Designing a small binder for an archaeal CRM domain

An aspartate sat in a loop of our target, a negative charge with an isoleucine and a proline as its next neighbors. The target was a CRM domain-containing protein from Archaea, possibly just one domain of it, and the binder was a helical miniprotein of 92 residues.

Target sequence: MMDKVVLGRLALDIPVSVQVGKNGISDALLKELGILLKKRKLIKVRLLRSFLGTSEKKETIEHLATVTQSQVVFARGNTFALYREKL

Starting binder: DEEEIKRFFLESYFEEDPEEALDLLESLIENYEEIARRARNRDRYYYYIRRMRRYVRYLRRNRGRISSEEARRILEEAVDSLIELIILRQSQ

That aspartate was the target's Asp13, and the site also took in its helical Val6, Leu7 and Leu10 and its basic Arg9, Arg40 and Lys41. Each candidate was made from the best design so far, which I'll call the baseline. All structures and effects on binding were computed, and none was tested by experiment.

We began with I86R, in the binder's fourth helix. Its predicted affinity was higher than the starting design's. Isoleucine had only grazed the target's Leu10 and Asp13, whereas arginine formed a salt bridge with Asp13 and a hydrogen bond to the backbone of Arg9. Its length and positive charge probably suited that acidic spot. This became the baseline.

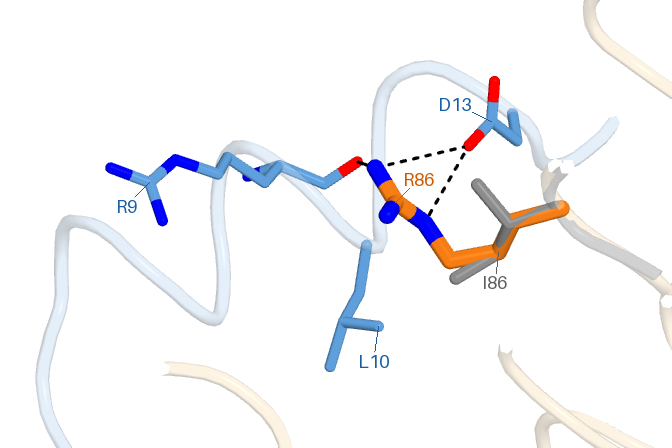
I86R near the target's Arg9, Leu10 and Asp13, with the old side chain gray, the new one orange and target residues blue. In every panel, a dashed line is a polar contact in that particular model; the description keeps to bonds found in a majority of the models.

With E16S, S27Y and R86L together, the complex was predicted to form far less readily. Leu86 lay against the target's Leu10 but gave up the arginine's polar bonds. Tyr27 touched the target's Ile14 and Arg40 without serine's hydrogen bond to the Arg40 backbone, and Ser16 lost the bond to its Met1 backbone. The pose shifted too, so no single substitution could be blamed.

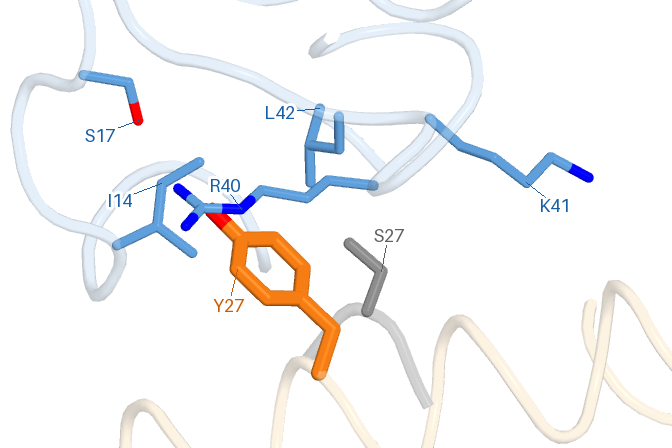
S27Y beside the target's Ile14, Arg40 and Lys41.

Consider S27Q alone, in the second helix, which worsened predicted binding. Glutamine still rested on the target's Arg40, but its hydrogen bond went to the backbone of Lys41 instead of Arg40. The longer side chain may have fitted this pose less comfortably, and serine stayed.

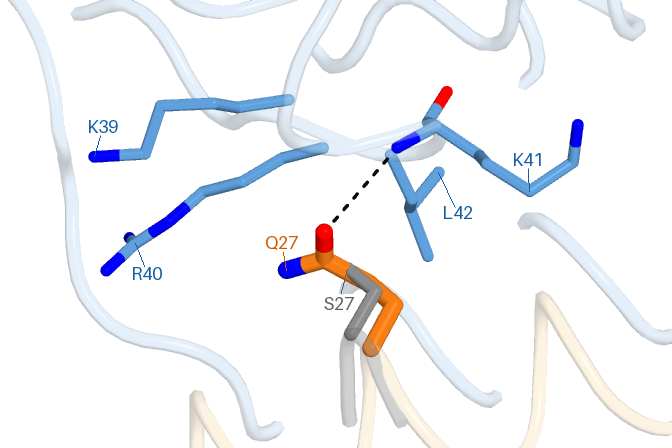
S27Q with the target's Arg40, Lys41 and Leu42.

Set against R89W, in the fourth helix, the baseline remained the better predicted binder. Arginine had both leaned on the target's Asp13 and hydrogen-bonded to its backbone, while tryptophan only leaned on it. A large ring was apparently a poor exchange for that bond.

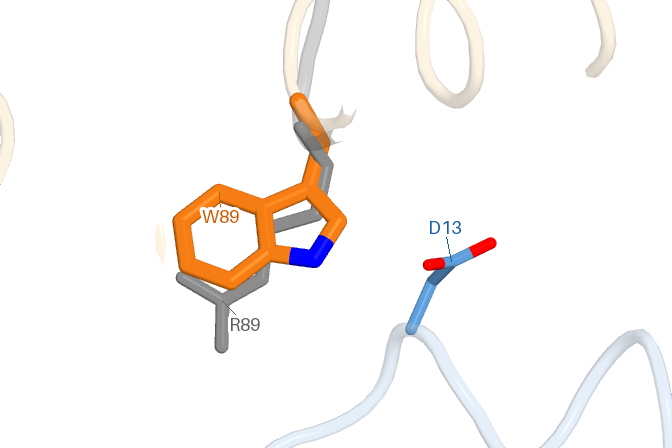
R89W next to the target's Asp13.

For the combination of F8I, E16F and R86P, predicted affinity was far lower. The model could not place this binder reliably, so there were no new contacts to read. Phe8 had covered the target's Met2, Asp3, Val6 and Leu7, and Glu16 and Arg86 had supplied polar bonds. Proline also tends to disrupt helices, though its share of the damage was unknown.

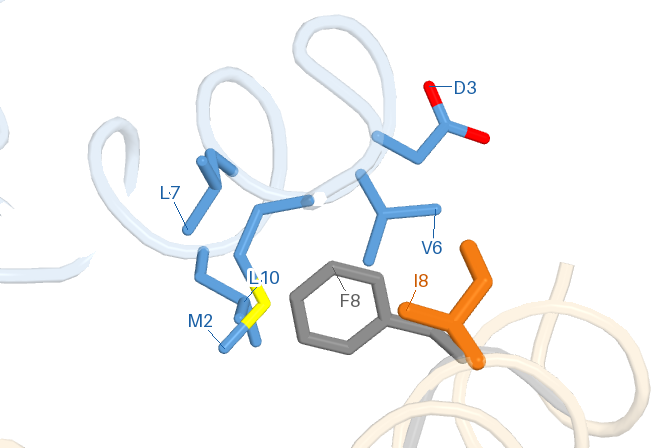
F8I, laid onto the earlier pose, with the target's Val6, Leu7 and Leu10.

Upon L28I, in the second helix, the modeled complex formed less readily. Both isomers touched the target's Leu10, but elsewhere the binder's Gln90 lost its hydrogen bond to the target's Asp13. Isoleucine branches closer to the backbone and may have nudged the helices, although the contacts did not settle this.

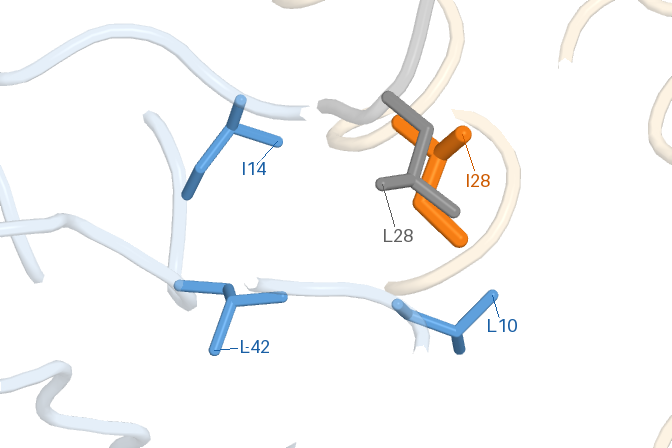
L28I among the target's Leu10, Ile14 and Leu42.

Take D17Q, in a binder loop, which left predicted binding about the same. Neither aspartate nor glutamine kept a lasting contact with the target, which probably explained why removing the charge mattered little. The baseline kept its aspartate.

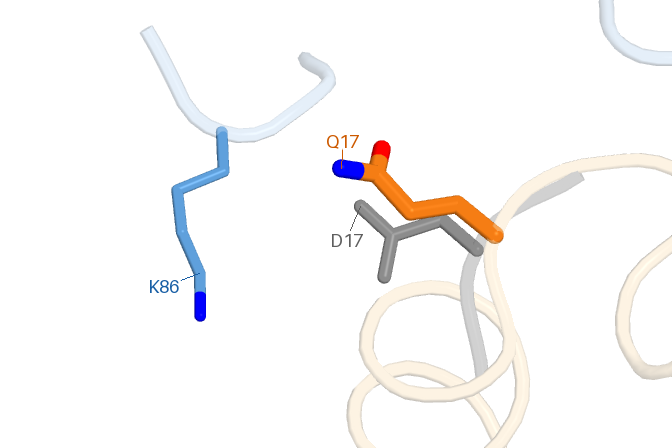
D17Q near the target's Lys86.

A candidate carrying E20N and E84M roughly matched the baseline in the predictions. Glu20 had made a salt bridge with the target's Lys41, hydrogen-bonded to Tyr83 and the Lys86 backbone, and touched Glu85. Asparagine hydrogen-bonded to Lys41 and Tyr83, while position 84 stayed off the target either way. The salt bridge therefore seemed dispensable, but neither substitution was kept.

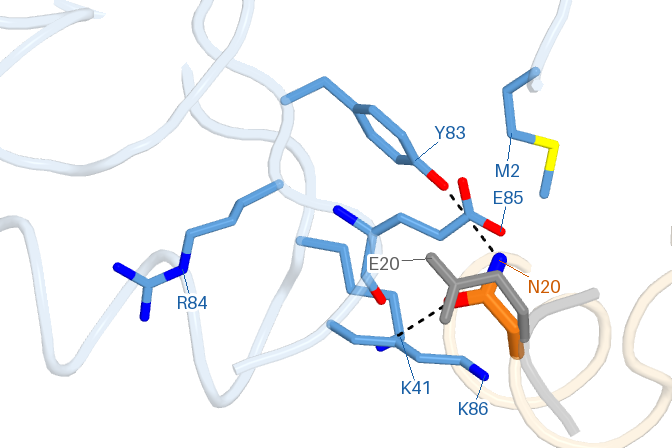
E20N with the target's Lys41, Tyr83, Glu85 and Lys86.

Variant E4L, in the first helix, had a predicted affinity similar to the baseline's. The salt bridge to the target's Arg9 disappeared, and leucine only brushed Val6 and Arg9. The binder's Leu24 gained contact with the target's Leu7, perhaps offsetting the loss. Glu4 stayed.

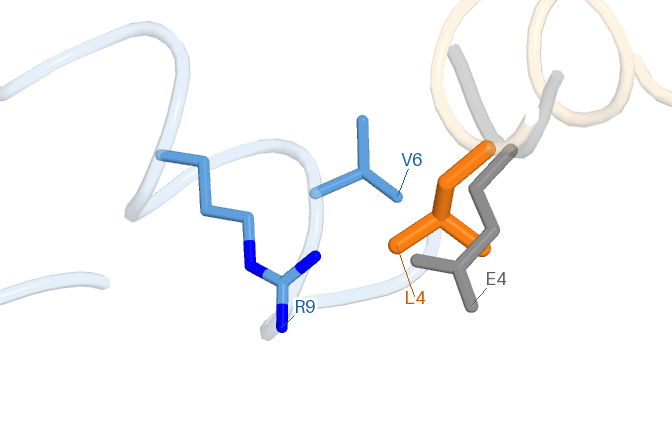
E4L beside the target's Val6 and Arg9.

Upon E20F, the complex was predicted to form more readily. In place of glutamate's mostly polar contacts, the ring nestled among the target's Met2, Leu7, Lys41, Leu42 and Tyr83. That suggested a hydrophobic patch which glutamate and asparagine had left underused, since even lysine offers a greasy stem. The pose shifted, bringing the binder's Phe8 onto the target's Leu10 and taking the binder's Ser27 away from the target's Arg40. This became the baseline.

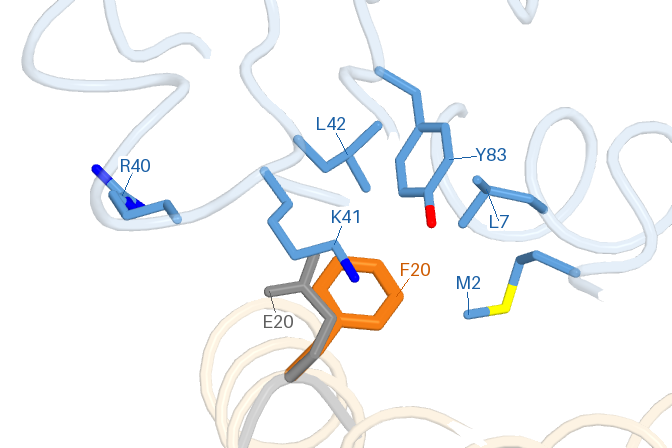
E20F, with the old binder laid onto the new pose, among the target's Leu7, Lys41, Leu42 and Tyr83.

Consider S27Q, L28K and N31Y together, all in the second helix, which improved predicted binding. Ser27 had touched only the target's Ile14, and glutamine added Arg40 and a hydrogen bond to the Leu42 backbone. Lys28 kept leucine's contacts with the target's Asp13 and Ile14, while adding a salt bridge to Asp13 and a hydrogen bond to the Leu10 backbone. Tyr31 gave up asparagine's bond to the Asp13 backbone but spread across Asp13, Ile14 and Pro15. All three were carried forward. S27Q had been unfavorable alone in the earlier pose, so either its setting now suited it or its companions made up for it.

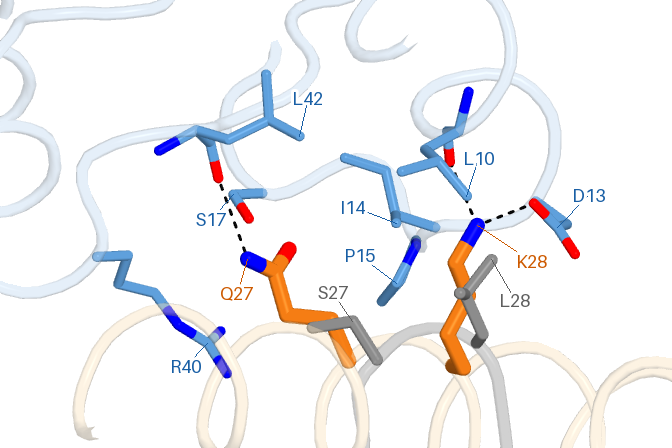
S27Q and L28K with the target's Leu10, Asp13, Ile14, Arg40 and Leu42.

Against F8L, in the first helix, the baseline was the better predicted binder. Phenylalanine had spanned the target's Met2, Val6, Leu7 and Leu10, whereas leucine reached only Val6. Being hydrophobic was evidently not enough, and this surface seemed to need the breadth of a ring.

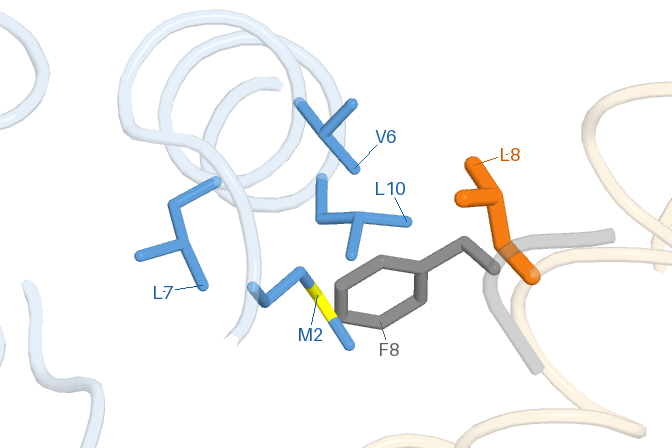
F8L against the target's Met2, Val6, Leu7 and Leu10.

For F20E, D23W and Y31V combined, predicted affinity was far lower, and no trustworthy binding arrangement emerged. The candidate removed the rings that had covered the target's Leu42 patch and its Pro15 loop, along with Asp23's salt bridge to the target's Arg40. Any of those losses could have contributed.

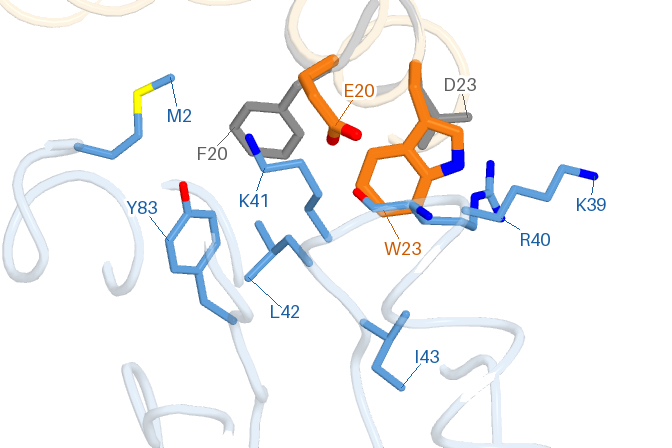
F20E and D23W, laid onto the earlier pose, near the target's Arg40, Lys41, Leu42 and Tyr83.

With Y31V alone, the modeled complex formed far less readily. Valine still touched the target's Asp13 and Ile14 but fell short of Pro15. Although other binder residues moved onto that proline, Gln27 lost its bond to the target's Leu42 backbone and Lys28 its salt bridge to Asp13. The large ring had probably helped hold its neighbors in position.

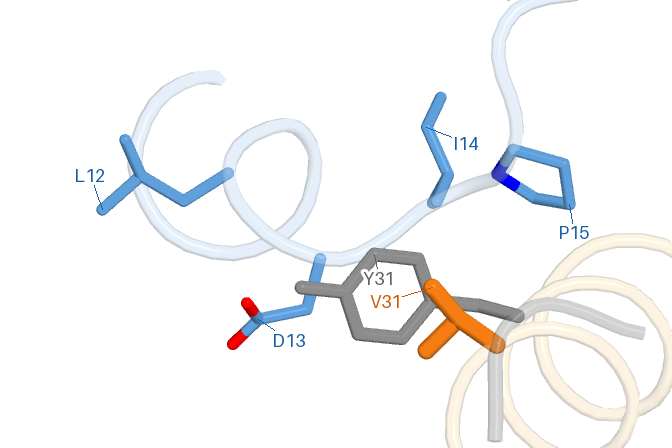
Y31V at the target's Asp13, Ile14 and Pro15.

Now take Y31F, which left predicted binding essentially unchanged. Phenylalanine covered the target's Asp13, Ile14 and Pro15 just as tyrosine had. Read alongside valine, this suggested that the ring mattered and the hydroxyl hardly did, in keeping with the way aromatic faces stack on proline. Tyrosine was retained.

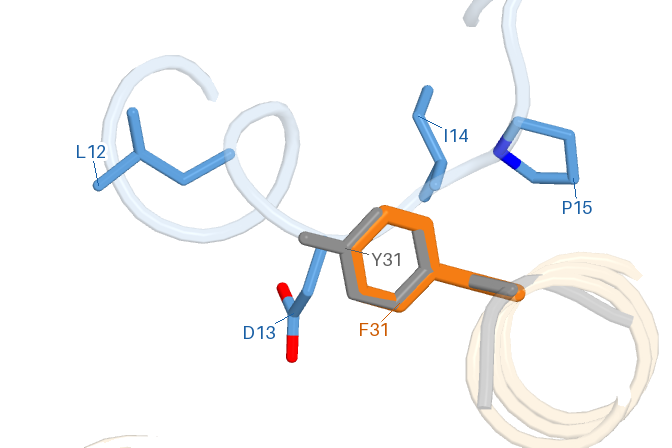
Y31F alongside the target's Asp13, Ile14 and Pro15.

Faced with E16D, F20E and Y31D together, the baseline was by far the better predicted binder. The variant had no dependable modeled position on the target. Glu16 had touched the target's Met2 and sat near the like-charged Glu85, and aspartate kept that charge. More suggestively, both rings became acids, one where it might repel the target's Asp13, though the effects could not be separated.

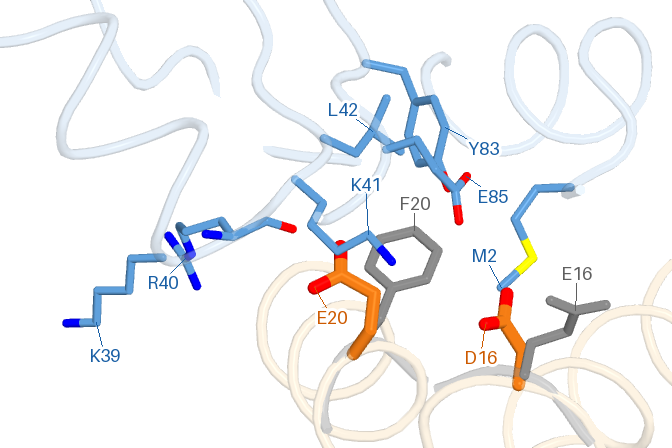
F20E and E16D, laid onto the earlier pose, with the target's Met2, Lys41, Leu42, Tyr83 and Glu85.

The pairing of D23T and L82Y had higher predicted affinity than the baseline. In the fourth helix, Leu82 had scarcely reached the target's Asp13, while tyrosine lay against Leu10 and Asp13 and hydrogen-bonded to the aspartate. Thr23 stayed against the target's Arg40, but the salt bridges to it from binder positions 23 and 30 were lost. The tyrosine looked the likelier source of the gain, although it was never tried alone. Both substitutions were kept.

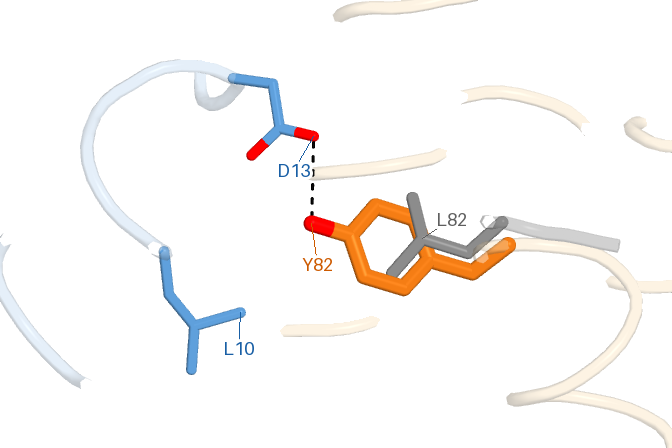
L82Y beside the target's Leu10 and Asp13.

That candidate was the best overall, carrying E20F, D23T, S27Q, L28K, N31Y, L82Y and I86R. It was predicted to bind far better than the starting design, with a confidently modeled interface.

Final binder: DEEEIKRFFLESYFEEDPEFALTLLEQKIEYYEEIARRARNRDRYYYYIRRMRRYVRYLRRNRGRISSEEARRILEEAVDSYIELRILRQSQ

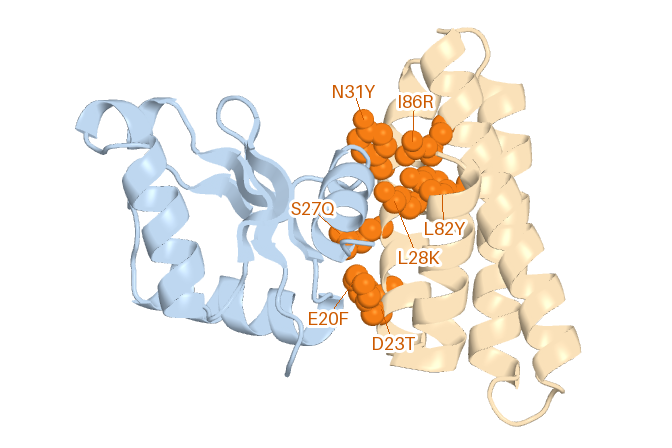
The whole final complex, with the target pale blue, the binder pale orange and side chains that differ from the start as orange spheres.

So what did this target want? The predictions favored aromatic rings at three binder positions: Phe8 over the target's Val6, Leu7 and Leu10, Phe20 against its Leu7, Lys41, Leu42 and Tyr83, and tyrosine or phenylalanine at 31 across its Asp13, Ile14 and Pro15. They also favored positive charge and hydrogen-bond donors around the target's Asp13, supplied in the end by the binder's Lys28, Tyr32 and Tyr82, with Gln27 bonding to the target's Leu42 backbone. Arg86 helped early on, although it was not among the final contacts.

Salt bridges to the target's Arg9, Arg40 and Lys41 appeared more negotiable. What the predictions argued against was shrinking the rings at binder positions 8 and 31, putting an acid on the hydrophobic patch facing position 20, and trading away polar bonds to Asp13 for hydrophobic contact alone.